Antibody Fv designs against a Streptomyces glyoxalase/bleomycin resistance protein/dioxygenase

The binder covers a patch of beta strands and adjoining loops on a glyoxalase/bleomycin resistance protein/dioxygenase from Streptomyces. This surface mixes aromatic side chains with glutamates and arginines. All the structures and binding effects described here are computed predictions, and none has been measured.

Target sequence: MARMETNRADDIGGGCGADEEVIPVLRVADAAVAVAWYARLGFVQQWEHRFEPGLPVFTEVARGRVRLFLSEHMGDARPDTLVHLRVTDLDAVAAEFGAEPEEQPWGRETELRDPDGNRLRVGSVDG

Starting Fv: VH: EVQLQQSGVELVRAGSSVKMSCKASGYNISHGPMNWVKQRPGQGLEWIGYNFALFDYVAYNEKFKGKTTLTVDKSSSTAYMQLRSLTSEDSAVYFCARPVQVRTAGSKSYWGQGTTLTVSS VL: DIQMTQIPSSLSASLGDRVSISCRASQDIDDYLNWYQQKPDGTIKLLIYFADNLASGVPSRFSGSGSGTDYSLTISNLEQEDIATYFCQQHYSTPYTFGGGTKLEIK

Numbering runs sequentially along each chain. Binder residues are labelled VH or VL, and residues without a chain label belong to the target.

In the starting model, VH Phe52, VH Leu54, VH Phe55 and VH Tyr57 of CDR-H2 cover the target's aromatic cluster of Trp47, His49, Phe51, Phe58 and Phe69, while VH Tyr50 hydrogen bonds to His49. CDR-H3 lies along the strand from Gln45 to Glu48, VH His31 meets Arg67, and the light chain touches the loop at Arg50 and Pro53. This design is the current lead until a variant improves on it, and each variant is built on the current lead.

VH F55S + VL S93Y makes predicted binding much weaker. In the current lead, VH Phe55 rests against Trp47, Phe51 and Phe58, and VL Ser93 touches Pro53. The variant cannot be placed reliably on the target, so its contacts are unknown. Replacing a phenyl ring with serine plausibly uncovers the aromatic cluster, though the bulky VL tyrosine could also contribute.

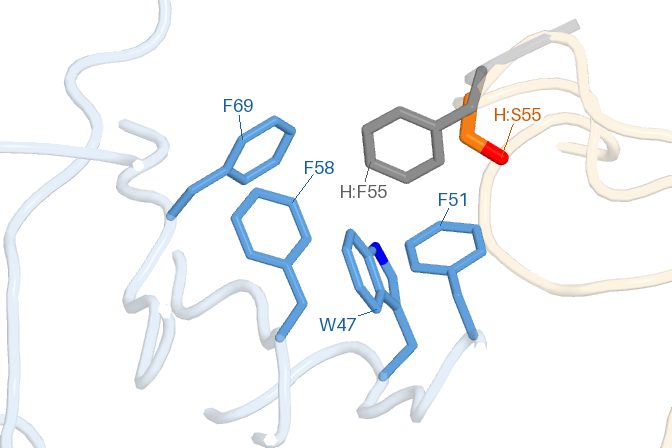
VH F55S laid onto the earlier design's pose, with the old side chain in gray, the new one in orange, and target Trp47, Phe51, Phe58 and Phe69 in blue. Each close-up shows one of several predicted models, with close polar atoms joined by dashes; the text counts only contacts that most of the models share.

VH Y57F + VH R103L is predicted to be very harmful. VH Tyr57 normally lies against Phe51, and VH Arg103 only grazes Glu48. With a hydroxyl and a positive charge removed, the model finds no dependable binding arrangement. The old contacts do not explain so large a loss.

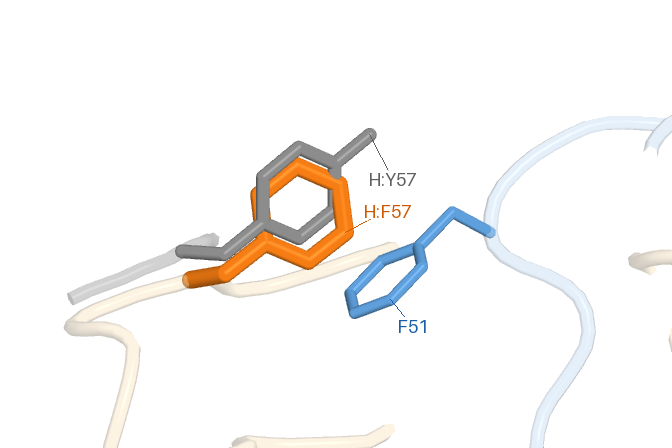
VH Y57F beside target Phe51.

With VH H31R + VL Y32D, predicted binding is stronger, and this variant becomes the current lead. In CDR-H1, VH His31 hydrogen bonds to Arg67. The longer, charged VH Arg31 instead forms a salt bridge with Glu60 and lies against Trp47 and Arg67, despite the latter's like charge. VL Asp32 gives up the tyrosine's hydrogen bond and packing with Arg50. Elsewhere, VH Phe52 gains contact with Phe51, and VH Arg103 with Glu48. The Glu60 salt bridge is a plausible benefit, but neither mutation is tested alone.

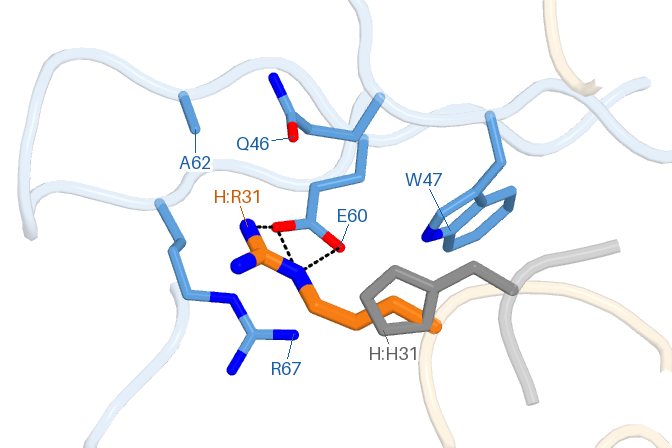
VH H31R with target Trp47, Glu60 and Arg67.

VH F52Y + VL Y92R weakens predicted binding sharply. VH Phe52 sits among Trp47, His49 and Phe51, and VL Tyr92 rests on Pro53. No trustworthy pose emerges for the variant. An added hydroxyl may fit poorly among those rings, and arginine may be a poor substitute for a flat ring against proline.

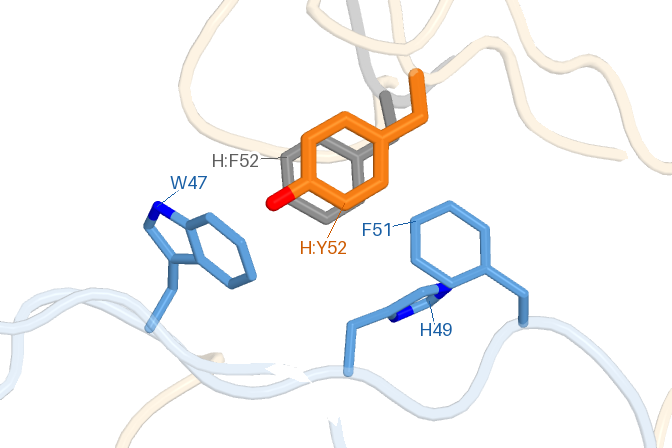
VH F52Y among target Trp47, His49 and Phe51.

Predicted binding for VH Y50W + VH Q101H is much weaker. VH Trp50 still touches His49 but lacks the tyrosine's hydrogen bond. VH His101 keeps the backbone hydrogen bond to Glu48 but loses the glutamine's contact with Trp47. The binder also shifts on the target, perhaps to accommodate the bulkier rings.

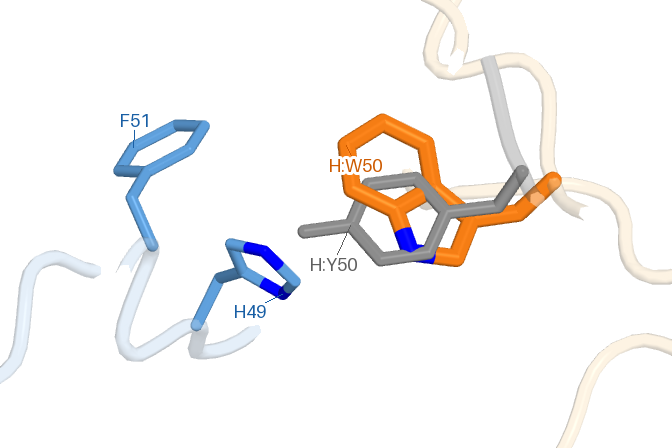
VH Y50W next to target His49 and Phe51.

VH Y50F + VH L54D + VL Y96W is predicted to be harmful. VH Phe50 stays against His49 without the hydroxyl needed to hydrogen bond. VH Asp54 trades leucine's packing on Trp47 and Phe69 for a salt bridge with Arg67, close to the negatively charged Glu60. VL Trp96 makes fuller contact with His49 than the tyrosine does. VL Asp30 and VL Asp32 gain salt bridges to Arg50, although VH Arg103 also approaches that positive charge. The new ion pairs apparently do not make up for the losses and repulsions.

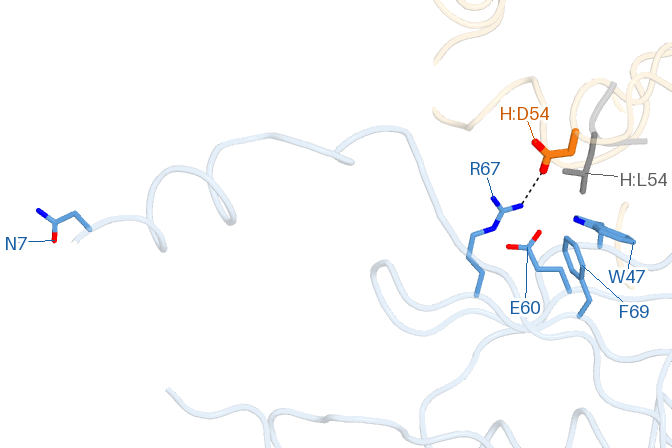
VH L54D with target Trp47, Glu60, Arg67 and Phe69.

VH G32P + VH R103K is predicted to be helpful, and both mutations join the current lead. Where VH Gly32 hardly reaches Trp47, VH Pro32 sets its ring against it and may also stiffen CDR-H1. VH Lys103 has no stable contact, giving up the arginine's packing and salt bridge with Glu48. The pose moves: VH Arg31 adds a salt bridge to Glu21 and packs against Phe69 instead of Arg67, VL Ser93 hydrogen bonds to Glu52, and VH Phe55 leaves Trp47. The gain may come from this wider rearrangement.

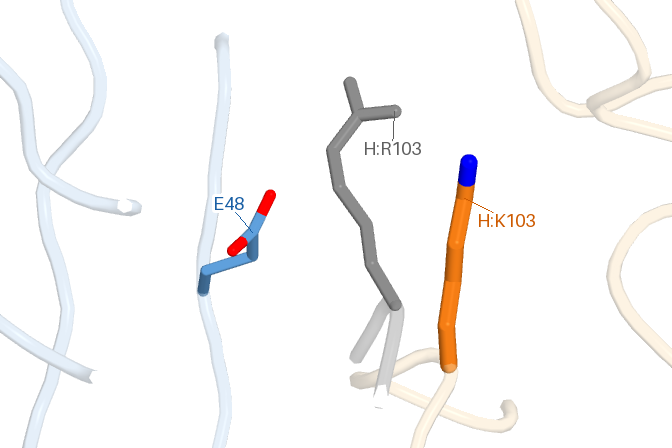
VH R103K and target Glu48.

VH Q101R + VH A105S + VH S109T strengthens predicted binding and becomes the current lead. In the shifted pose, VH Gln101 only brushes Glu48, whereas VH Arg101 restores the backbone-to-backbone hydrogen bond. VH positions 105 and 109 make no lasting target contact before or after. New hydrogen bonds link VH Asn28 to Glu21 and VL Thr94 to Glu52, while VH Leu54 and VH Val102 come away from Trp47. Since the restored bond uses backbone atoms, these mutations may act through the shape of CDR-H3.

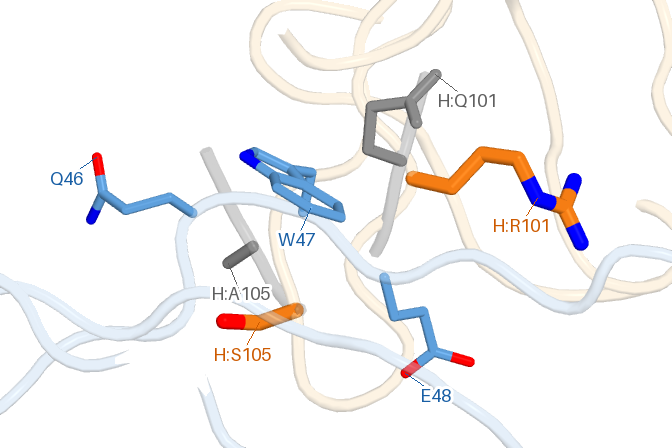
VH Q101R + VH A105S with target Gln46, Trp47 and Glu48.

With VH F55Y + VL S93V, predicted binding is far weaker. VH Tyr55 keeps the phenylalanine's contacts with Phe51 and Phe58. VL Val93 still touches Pro53 but cannot make serine's hydrogen bond to Glu52. VL Thr94 also loses its backbone bond and packing with Glu52, and VH Asn28 its bond to Glu21. These polar losses are a likely cause, though a hydroxyl in the aromatic cluster may carry its own cost.

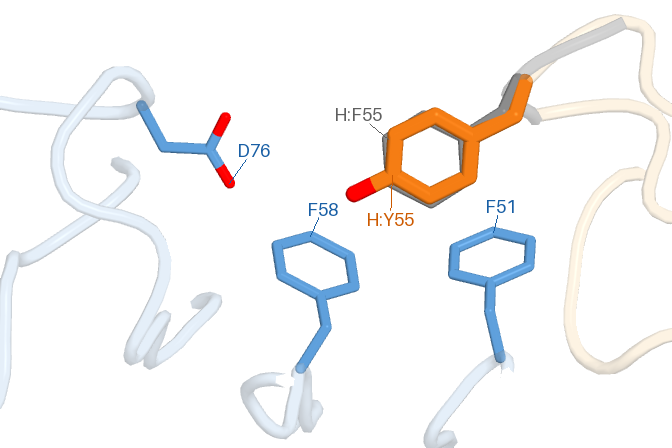
VH F55Y with target Phe51, Phe58 and Asp76.

VH P32L + VH Y57V is predicted to be strongly harmful. Both positions keep their partners, VH Leu32 on Trp47 and VH Val57 on Phe51, but the binder moves. VH Arg31 no longer packs against Trp47 or Glu60, and VH Asn28 loses its bond to Glu21, even as VH Leu54 and VH Val102 regain Trp47. This suggests that side-chain shape at one or both sites helps position CDR-H1.

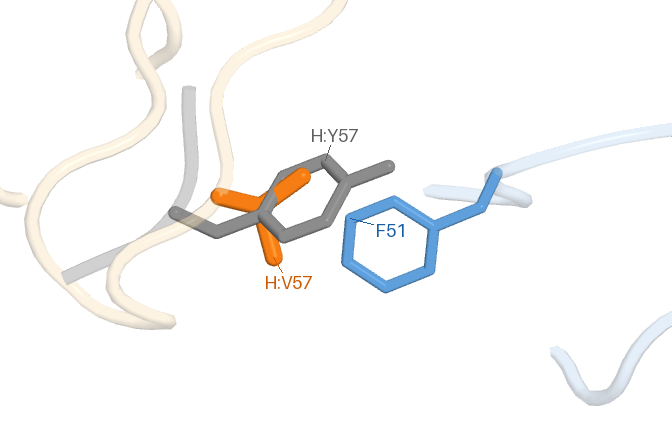
VH Y57V beside target Phe51.

VH F52S + VH L54W + VH V100Y gives much weaker predicted binding. In the current lead, VH Phe52 contacts Trp47, His49 and Phe51, VH Leu54 meets Phe69, and VH Val100 skims Gln46 and Trp47. The variant's placement is too uncertain to read contacts from. Removing a central ring while enlarging the other side chains could leave both a hollow and crowding.

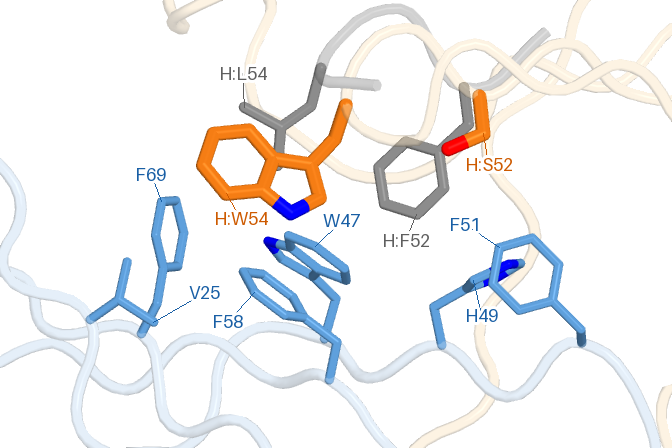
VH L54W + VH F52S with target Trp47, His49, Phe51, Phe58 and Phe69.

For VH R31G + VH P32L, predicted binding is far weaker. VH Gly31 has no side chain to replace arginine's salt bridges to Glu21 and Glu60 or its packing on Trp47 and Phe69. VH Leu32 stays on Trp47, but the pose changes and VH Asn28 loses its bond to Glu21. A new hydrogen bond from VH Thr104 to Gln45 seems to be poor compensation.

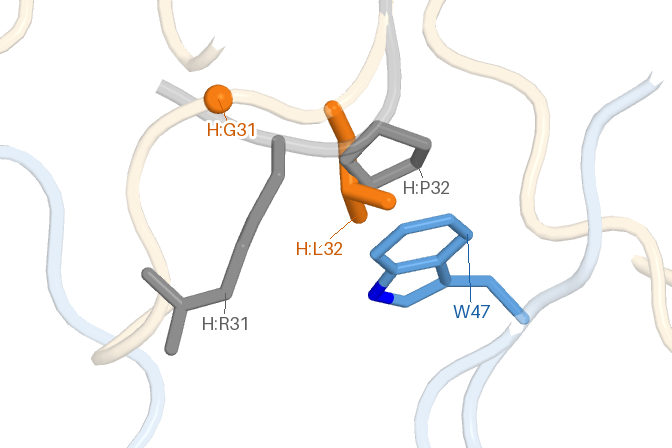
VH R31G + VH P32L near target Trp47, with the old binder laid onto the new pose.

VH R31H + VH P32G + VH R101N is predicted to be harmful. VH His31 still touches Trp47 and Phe69, but offers a hydrogen bond to Glu60 in place of arginine's salt bridges. VH Gly32 loses Trp47, and VH Asn101 loses the backbone bond to Glu48. VH Asn28 and VH Phe52 also part from Glu21 and Phe51, respectively. Added packing on Trp47 from VH Leu54, VH Val100 and VH Val102 does not appear to offset this.

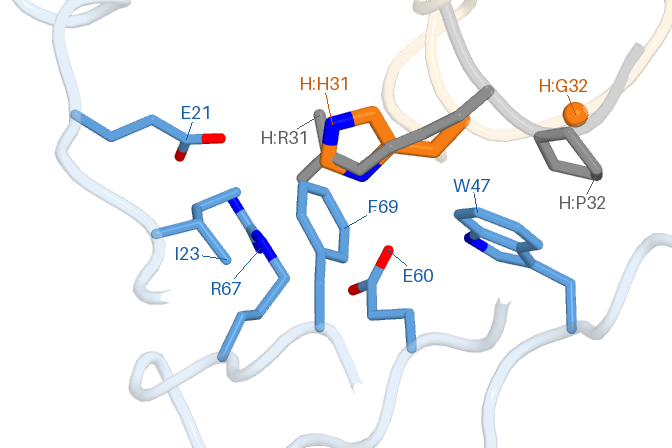
VH R31H + VH P32G with target Glu21, Trp47, Glu60, Arg67 and Phe69.

VH P32S + VH Y50S + VH Y57F greatly weakens predicted binding. It removes the VH Pro32 ring from Trp47, the VH Tyr50 ring and hydrogen bond from His49, and the hydroxyl of VH Tyr57, which lies on Phe51. The model settles on no reliable complex. Serines probably cover these aromatic residues poorly, but VH Y57F, also present in an earlier large loss, may contribute.

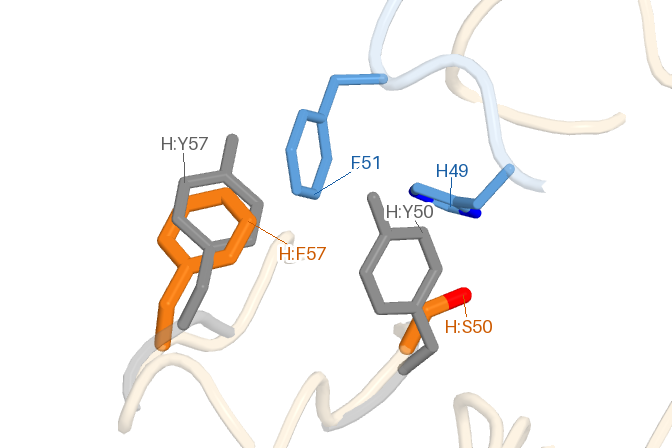
VH Y57F + VH Y50S laid onto the earlier design's pose, with target His49 and Phe51.

The best design overall carries VH H31R + VH G32P + VH Q101R + VH R103K + VH A105S + VH S109T + VL Y32D. Its predicted binding is much stronger than that of the starting Fv, and its interface is modelled with confidence.

Final Fv: VH: EVQLQQSGVELVRAGSSVKMSCKASGYNISRPPMNWVKQRPGQGLEWIGYNFALFDYVAYNEKFKGKTTLTVDKSSSTAYMQLRSLTSEDSAVYFCARPVRVKTSGSKTYWGQGTTLTVSS VL: DIQMTQIPSSLSASLGDRVSISCRASQDIDDDLNWYQQKPDGTIKLLIYFADNLASGVPSRFSGSGSGTDYSLTISNLEQEDIATYFCQQHYSTPYTFGGGTKLEIK

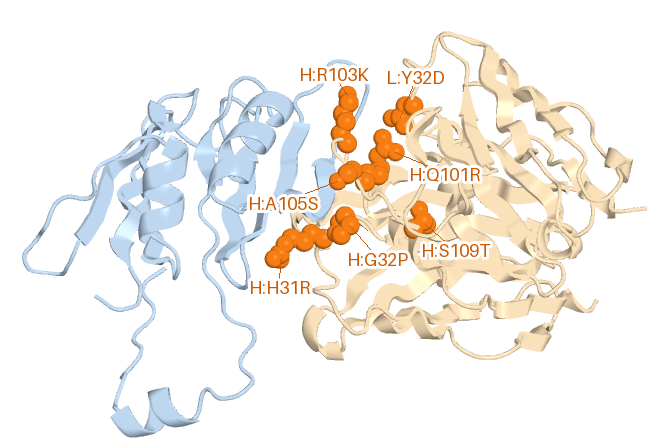
The whole final complex, with the target in pale blue, the binder in pale orange, and side chains that differ from the start as orange spheres.

Against this target, the predictions favor an aromatic core bordered by partners for the glutamates, although every mutation is tested in combination, so individual roles are inferred. The favored core has phenylalanines at VH 52 and VH 55 on the aromatic cluster, leucine at VH 54 on Phe69, tyrosine at VH 57 on Phe51, and tyrosine at VH 50 hydrogen bonding to His49. In CDR-H1, arginine at VH 31 bridges Glu21 and Glu60, proline at VH 32 covers Trp47, and VH Asn28 bonds to Glu21. CDR-H3 holds Glu48 through the backbone of VH Arg101, with VH Lys103 also touching it in the final model. VL Tyr92 rests on Pro53, and the small hydroxyl-bearing VL Ser93 and VL Thr94 hydrogen bond to Glu52.

The predictions disfavor variants that shrink, enlarge or add polarity to the CDR-H2 core, strip the hydroxyls from VH Tyr50, VH Tyr57 or VL Ser93, or replace the arginine and proline in CDR-H1.